# Fitting a helical minibinder to a cold-shock domain

An exposed aromatic surface ringed by charges poses an awkward chemical problem. A binder must cover the rings with nonpolar groups while accommodating acids and bases that sit almost side by side. This site, on a cold-shock domain (CSD)-containing protein, presented tryptophan, tyrosine and phenylalanines on its strands, with lysines and carboxylates around them.

Target sequence: MAERETGTVKWFNAGKGYGFIERDNGEGDVFVHYSAITSSGFKTLDEGERVEFDVVTSDKGPQAQDVASLGKGEAGGSFGTDF

The starting design was a 77-residue minibinder that met this surface with two helices.

Starting sequence: SEEAEREVVKGYAFVVSDMAREALRGEGLPELIRDASKIREMARERRRKMRSRRMKRRMRLLIRILELILKLARRKQ

Predicted starting complex, target first:
């Protein structure tokens, strides 16, 4: 079975329909196009959002595919913001 | 590896190219300035972590292009 990668959204522009995900495996940033997002609603991502995805090679470099949200979240959220 | 670093550079090059076209057309300048500033910072961070001297030079070129995009967009704004 192919293993899915995880990462954190570094930047995403909903108007342009693309962005970058920082890969957890240290391989750098991967490009994501909105069409690769598997949500049934608005196909957008937020900065800091945790995601899972596959990586494929393209002429424009690696691209994330089948991007699914794992939830908005800093694993180590600020202690002072639990209200 | 240099191959992995080259792939990262390709992704940034695509985005920088798209932003350059927007700057020349004068479209969405406030959003463009915010985005180009963010991408410049991301590219600088990525370049610091790169090992290939050749790939670091290519990333540096993209960063310089982003600086020019910002100057143009701010002048038109």
């Amino acid at each position: 079975m192919a293993e899915r990668e995880t990462g954190t959204v570094k930047w995403f522009n909903a108007g342009k329909g693309y962005g970058f995900i920082e890969r957890d495996n240290g391989e750098g940033d991967v490009f994501v196009h909105y069409s690769a997002i598997t949500s049934s609603g608005f196909k957008t991502l937020d900065e800091g959002e945790r995601v899972e995805f596959d990586v494929v090679t393209s002429d424009k470099g690696p691209q994330a595919q089948d991007v699914a949200s794992l939830g908005k979240g800093e694993a180590g959220g600020s202690f002072g913001t639990d209200f | 590896s240099e191959e992995a670093e080259r792939e990262v550079v390709k992704g940034y090059a695509f985005v920088v190219s798209d932003m350059a076209r927007e700057a020349l057309r004068g479209e969405g300048l406030p959003e463009l300035i915010r985005d180009a500033s963010k991408i410049r910072e991301m590219a600088r961070e990525r370049r610091r972590k790169m090992r290939s001297r050749r790939m670091k030079r290519r990333m540096r070129l993209l960063i310089r292009i982003l600086e020019l995009i910002l100057k143009l967009a701010r002048r038109k704004q």

All structures and binding effects described here were predicted by computation, and none was measured. Each variant was built on and compared with the best design so far, called the reference. Mutations always refer to the binder.

## Variant 1

The pair p.Ala4Arg/p.Arg46Glu was predicted to boost binding and became the reference. On helix 1, alanine had only grazed target Glu27, whereas Arg4 packed against it and hydrogen-bonded to its backbone. On helix 2, position 46 traded salt bridges with target Glu22 and Asp29 for one with target Lys10, despite placing an acid near Asp29. Either mutation could have supplied the gain.

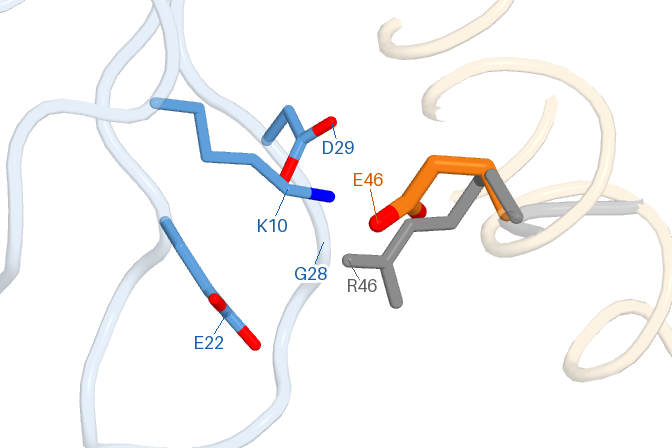
Mutation p.Arg46Glu, with the old side chain gray, the new one orange, and target Lys10, Glu22, Gly28 and Asp29 blue. In every panel, a dashed line is a polar contact in that particular model; the text counts only contacts that most of the models share.

## Variant 2

With p.Asp35Pro/p.Met42Arg, the design underperformed severely in silico and could not be placed reliably on the target. Binder Asp35 had hydrogen-bonded to target Trp11 and Asn13, while Met42 had covered target Lys10, Trp11 and Phe20. Proline may have disrupted helix 2, and arginine may have suited the aromatic patch poorly.

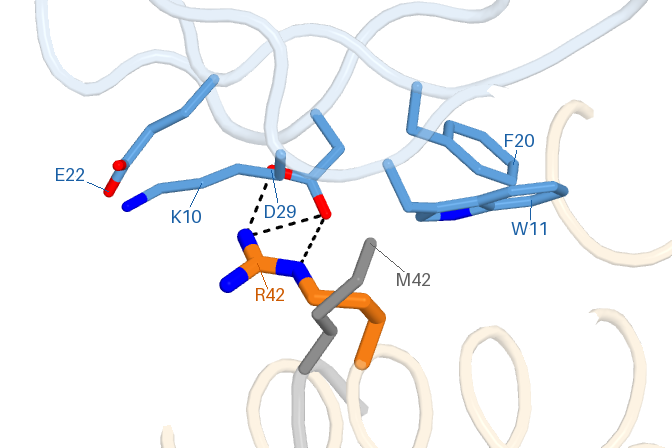
Mutation p.Met42Arg beside target Lys10, Trp11 and Phe20.

## Variant 3

Introducing p.Phe14Trp/p.Glu46Arg left predicted binding about the same, so the reference stayed. The larger ring on helix 1 kept target Tyr18 and Phe31 and added Lys60. Arg46 recovered its original salt bridges at the expense of the one to target Lys10. The mutations may have been neutral or may have cancelled out.

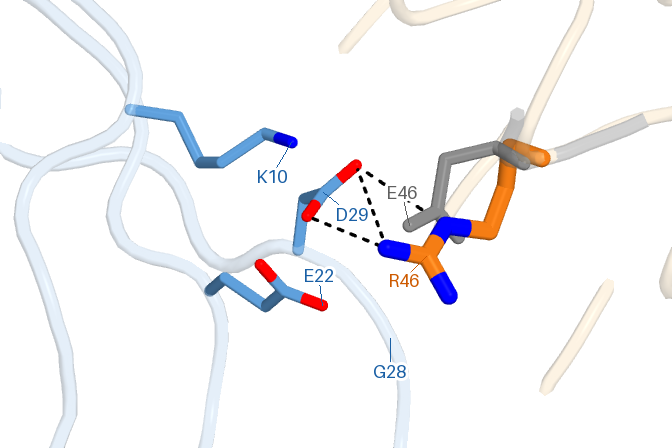
Mutation p.Glu46Arg among target Lys10, Glu22, Gly28 and Asp29.

## Variant 4

The combination p.Tyr12Arg/p.Glu45Asp was predicted to diminish binding greatly. Binder Tyr12 had both lain against target Phe20 and hydrogen-bonded to Asp29; arginine offered only a salt bridge to Asp29. The shorter acid at 45 no longer reached target Lys10, and binder Glu46 lost that partner too. Both aromatic packing and charge pairing plausibly mattered.

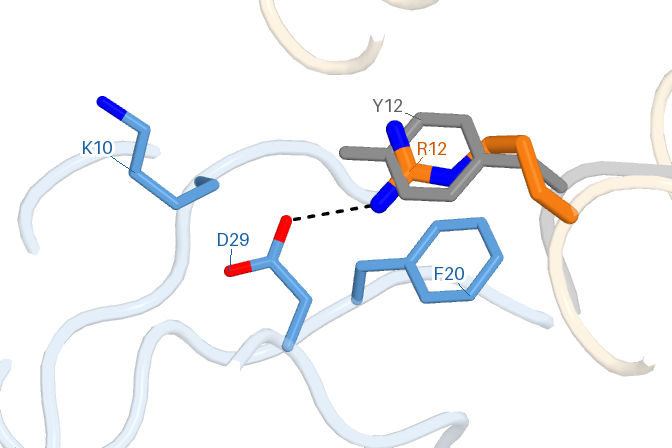
Mutation p.Tyr12Arg with target Lys10, Phe20 and Asp29.

## Variant 5

In silico, p.Gly11Trp/p.Asp35Tyr underperformed by a wide margin. Where glycine had hardly met the target, tryptophan reached its Phe20, Phe31 and Lys60–Pro62 loop. However, Tyr35 lacked the aspartate's hydrogen bonds, and binder Val8, Tyr12 and Val15 all lost packing. The added bulk may have displaced helix 1.

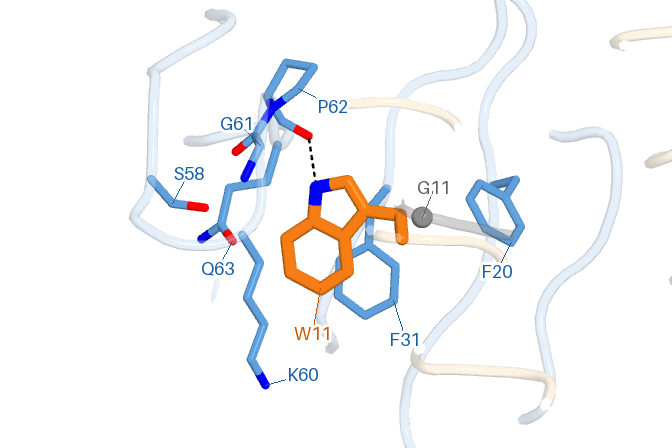
Mutation p.Gly11Trp near target Phe20, Phe31, Lys60 and Pro62.

## Variant 6

The design carrying p.Gly11Ser/p.Glu22Ser outperformed the reference in silico and replaced it. Binder Ser11 rested on target Phe20 and hydrogen-bonded to the Lys60 backbone. Further along helix 1, Ser22 exchanged a salt bridge with target Lys16 for a hydrogen bond. Small polar groups apparently fitted well, although this comparison could not separate their contributions.

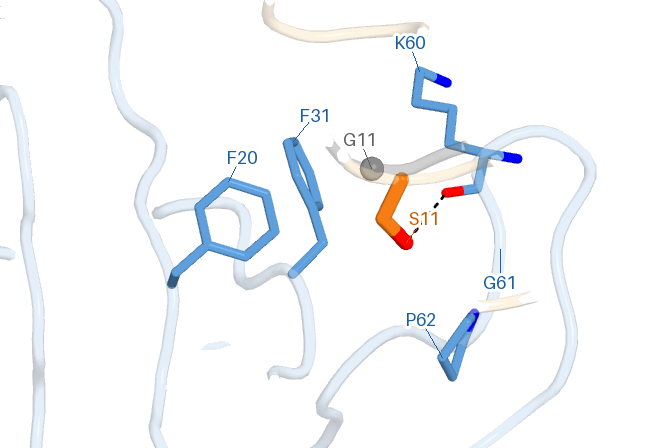
Mutation p.Gly11Ser beside target Phe20, Phe31 and Lys60.

## Variant 7

Predicted binding diminished sharply with p.Arg4Asn/p.Val15Phe, and no dependable bound arrangement emerged. In the reference, Arg4 had paired with target Glu27, and Val15 had nestled among target Tyr18, Phe20 and Phe31. Phenylalanine may have been too large for that central spot, though losing the arginine could also have contributed.

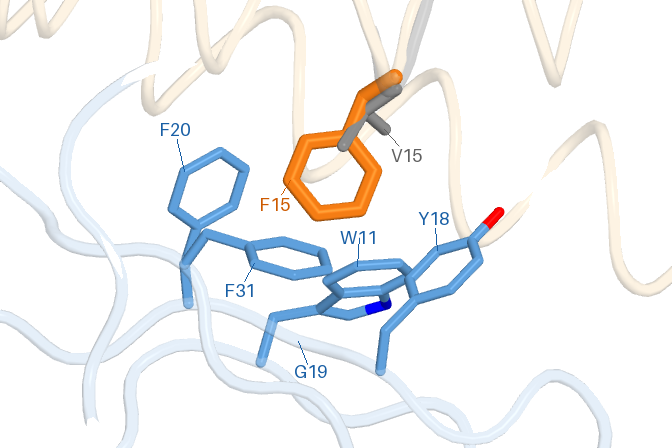
Mutation p.Val15Phe among target Trp11, Tyr18, Phe20 and Phe31.

## Variant 8

The pair p.Arg4Lys/p.Asp35Leu strongly underperformed in silico. Lysine preserved the salt bridge to target Glu27, making position 35 the likelier cause. Leucine still touched target Trp11 and Asn13, but its hydrocarbon side chain could not accept their hydrogen bonds. Binder Ser11 also lost its bonds to the target backbone.

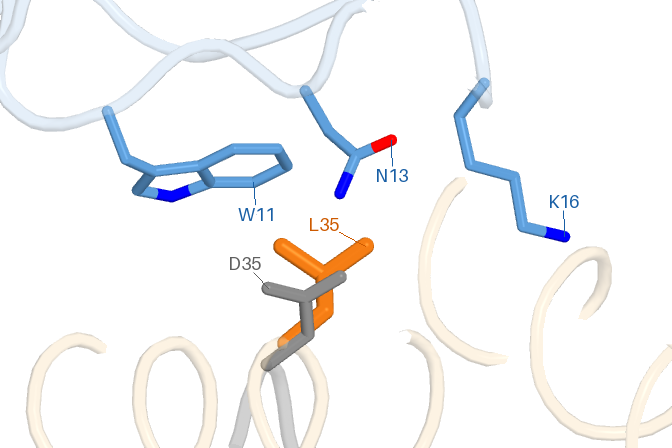
Mutation p.Asp35Leu facing target Trp11, Asn13 and Lys16.

## Variant 9

Together, p.Ser11Gln/p.Phe14Lys were predicted to diminish binding substantially. Glutamine bonded to the backbone of target Pro62 instead of Lys60. Lysine only brushed target Phe31, where the binder's phenylalanine had packed against both Phe31 and Lys60. A longer residue at 11 and a missing ring at 14 could each have loosened the fit.

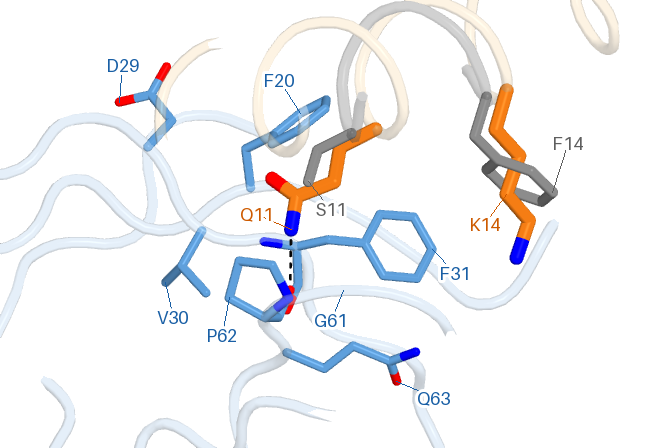
Mutations p.Ser11Gln/p.Phe14Lys with target Phe20, Phe31 and Pro62.

## Variant 10

With p.Arg4His/p.Phe14Glu, the design fell far below the reference in silico. Histidine held target Glu27 through a hydrogen bond in place of a salt bridge. Glu14 still touched target Lys60 but left Phe31, and binder Ser11 lost its backbone bonds. A carboxylate was probably a poor substitute for a ring beside this aromatic surface.

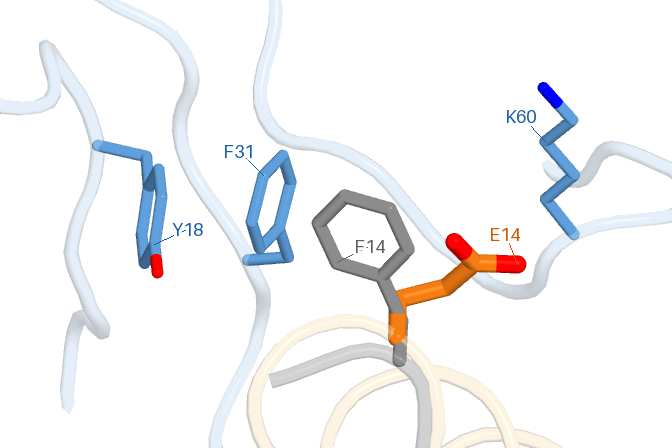
Mutation p.Phe14Glu near target Tyr18, Phe31 and Lys60.

## Variant 11

The mutations p.Ser11Gly/p.Glu31Gln made little difference to predicted binding and were not retained. Glycine kept the backbone-to-backbone hydrogen bond with target Lys60, while Gln31 on helix 2 gave up the bond to target Asn13. This suggested that small size at binder position 11 mattered more than the serine hydroxyl.

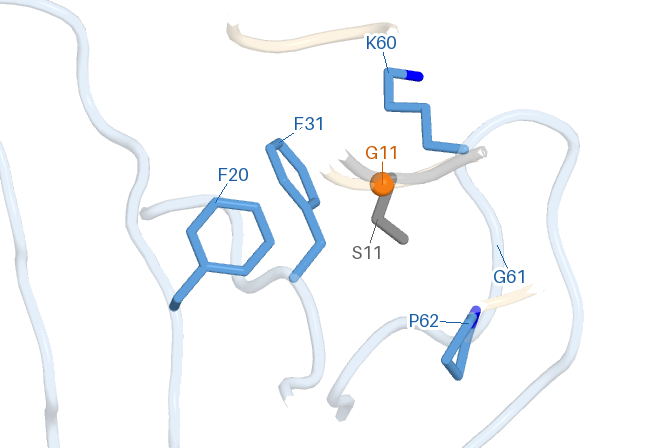
Mutation p.Ser11Gly alongside target Phe20, Lys60 and Gly61.

## Variant 12

The combination p.Arg4Phe/p.Met42Arg underperformed heavily in silico. Arg42 gained salt bridges with target Glu22 and Asp29, but abandoned target Trp11 and Phe20 and brought positive charge near target Lys10. Phe4 touched target Glu27 without pairing charges. The new salt bridges apparently could not make up for these costs.

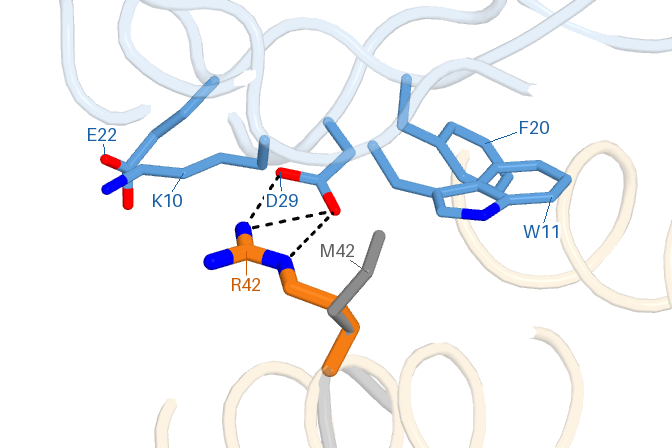
Mutation p.Met42Arg amid target Lys10, Trp11, Phe20, Glu22 and Asp29.

## Variant 13

A large loss of binding was predicted for p.Ser11Trp/p.Lys38Tyr. The tryptophan spread across target Phe20, Phe31 and the nearby loop, while binder Val15 lost contact with Phe31, again suggesting crowding. On helix 2, Tyr38 stayed against target Trp11 and bonded to the target Lys10 backbone, but forfeited the salt bridge with Glu47.

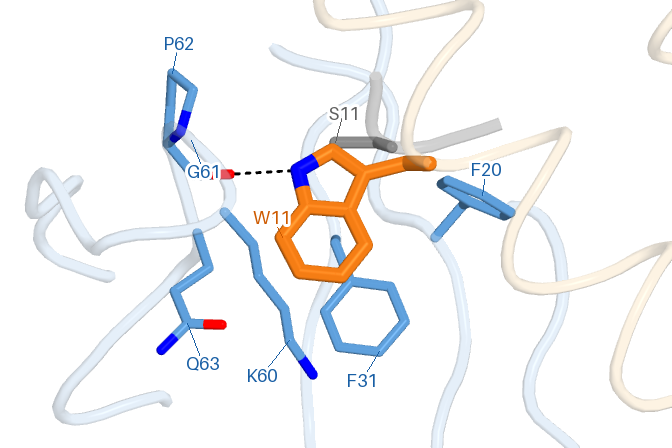
Mutation p.Ser11Trp with target Phe20, Phe31, Lys60 and Pro62.

## Variant 14

The pair p.Phe14Trp/p.Ile39Val was predicted to boost binding and was carried forward as the reference. Trp14 added target Tyr18 to the contacts with Phe31 and Lys60. The smaller Val39 on helix 2 kept target Trp11 but released Phe20. Broader aromatic coverage may have helped, yet Trp14 had brought no net gain in variant 3, so the accompanying mutations probably mattered.

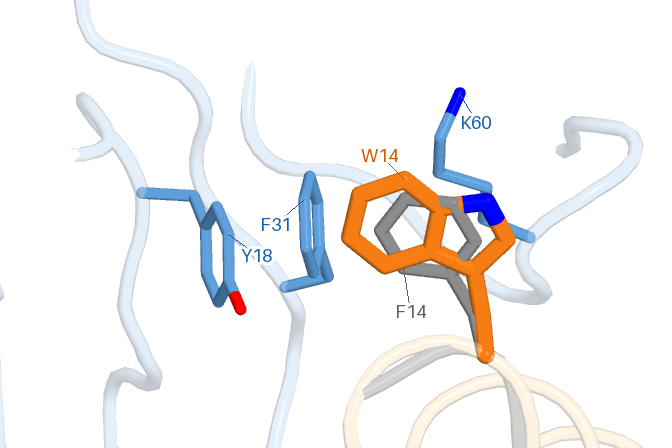
Mutation p.Phe14Trp beside target Tyr18, Phe31 and Lys60.

## Variant 15

Adding p.Glu7Trp/p.Lys38Gln made the design underperform in silico. Trp7 on helix 1 covered more of the target's Lys60–Pro62 loop than glutamate had, but binder Lys10 and Ser11 lost their contacts there. Gln38 replaced the salt bridge to target Glu47 with a hydrogen bond. Either exchange could explain the decline.

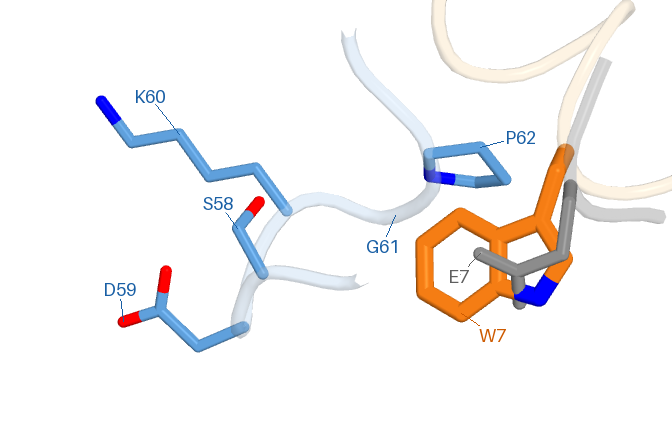
Mutation p.Glu7Trp along target residues Ser58 through Pro62.

## Variant 16

The charge reversals p.Glu45Lys/p.Glu46Arg were predicted to diminish binding. Both glutamates had paired with target Lys10. Afterwards, Lys45 found no lasting partner, Arg46 bridged to target Asp29, and binder Met42 slipped off target Trp11. Engaging the target's lysine seemed more useful here than pairing with its nearby acids.

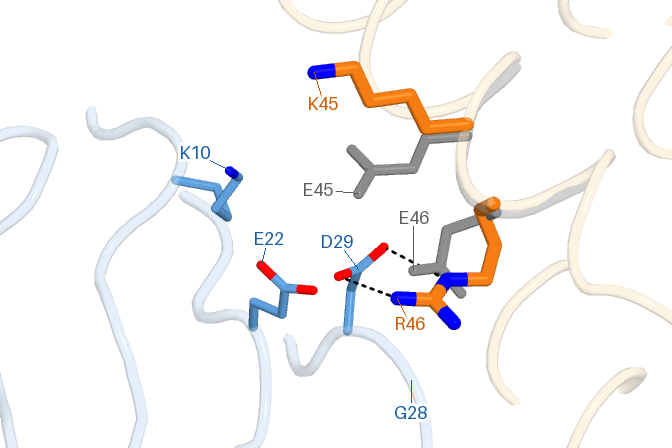
Mutations p.Glu45Lys/p.Glu46Arg near target Lys10, Glu22 and Asp29.

## Variant 17

Predicted binding dropped steeply with p.Ser11Tyr/p.Asp18Ala, and the binder's placement became uncertain. Alanine removed the helix 1 carboxylate that had paired with target Lys16 and hydrogen-bonded to Tyr18. Tyrosine added bulk where serine had fitted against target Phe20 and Lys60. Both were plausible liabilities, but no trustworthy contacts were available to explain the result.

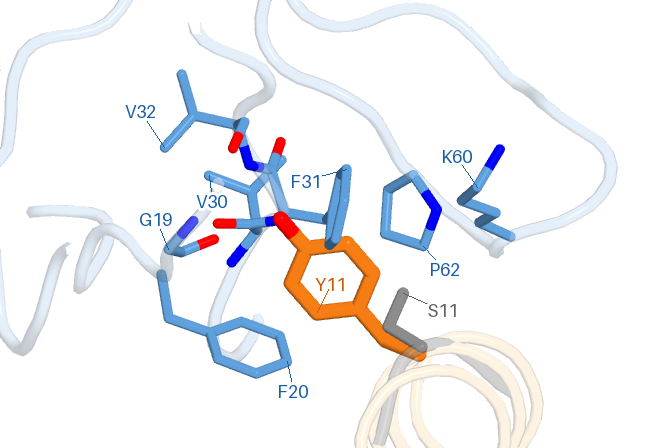
Mutation p.Ser11Tyr overlaid on the reference's pose, with target Phe20, Phe31 and Lys60.

## Variant 18

The design with p.Arg4Ser/p.Ser22Trp underperformed in silico. Ser4 scarcely reached target Glu27, losing the arginine's packing and backbone hydrogen bond. Trp22 leaned on target Lys16 instead of hydrogen-bonding to it, and binder Arg25 came near that same positive charge. Lost polar contacts and repulsion may both have contributed.

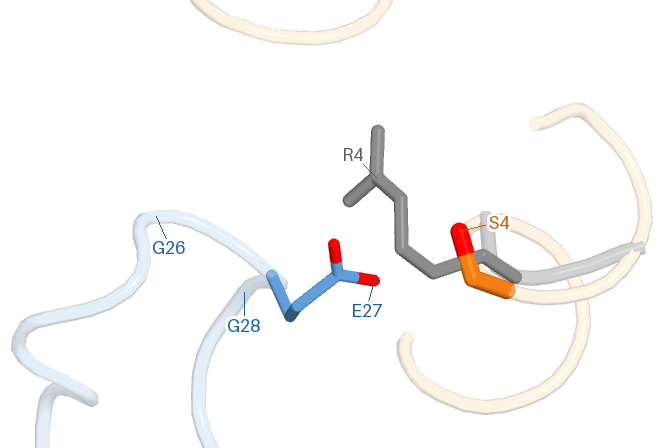
Mutation p.Arg4Ser next to target Gly26, Glu27 and Gly28.

## Variant 19

The mutations p.Ser11His/p.Ser22Ala were predicted to diminish binding drastically. Histidine touched target Phe20, Phe31 and Pro62 but lacked serine's bond to the Lys60 backbone, and binder Lys10 and Trp14 lost loop contacts. Ala22 no longer engaged target Lys16. The pattern was again consistent with crowding at binder position 11.

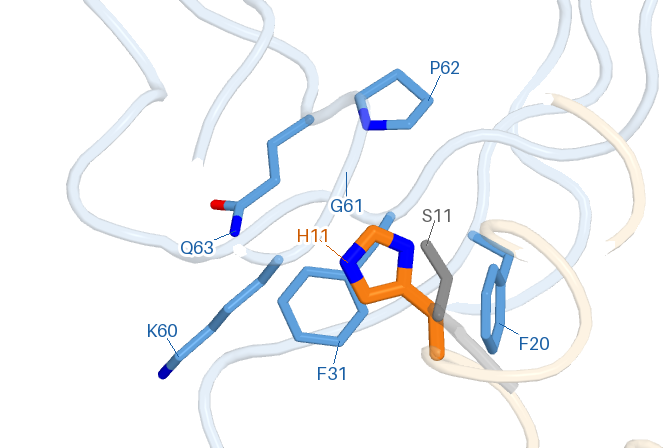
Mutation p.Ser11His among target Phe20, Phe31, Lys60 and Pro62.

## What this target wants from a binder

Variant 14 was the best design overall and far outperformed the start in silico. It carried p.Ala4Arg/p.Gly11Ser/p.Phe14Trp/p.Glu22Ser/p.Ile39Val/p.Arg46Glu, and its interface was predicted with confidence.

Final sequence: SEEREREVVKSYAWVVSDMARSALRGEGLPELIRDASKVREMAREERRKMRSRRMKRRMRLLIRILELILKLARRKQ

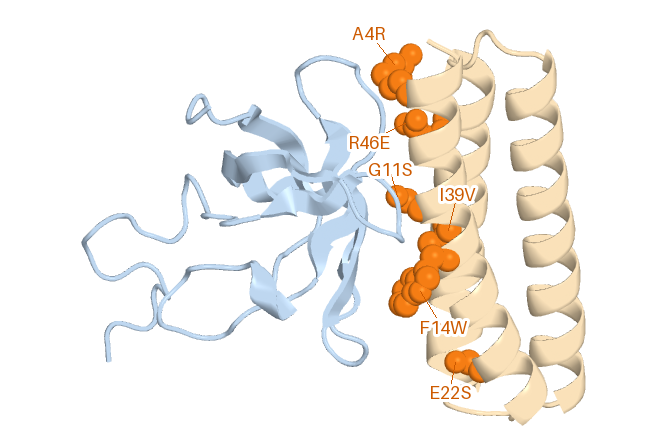
The final complex, with the target pale blue, the binder pale orange, and side chains that differ from the start as orange spheres.

The predictions favored a closely fitted nonpolar cover over target Trp11, Tyr18, Phe20 and Phe31. The binder supplied it through aromatic rings at 12 and 14, compact valines at 15 and 39, and methionines at 19 and 42. Beside them, binder position 11 favored serine or glycine, probably because these let helix 1 approach the target's Lys60 backbone.

Around that core, the favored designs matched polar groups locally. Binder Arg4 met target Glu27, Asp18 and Ser22 met target Lys16, and Asp35 bonded to target Trp11 and Asn13. Binder Lys38 paired with target Glu47, and glutamates at 45 and 46 with target Lys10.

Because mutations came in pairs, these individual preferences remained inferences. Taken together, the predictions argued against bulk at binder positions 11 and 15, charged replacements at 12, 14 and 42, and removal of the aspartates at 18 and 35. They favored side chains that added contacts while leaving the central packing in place.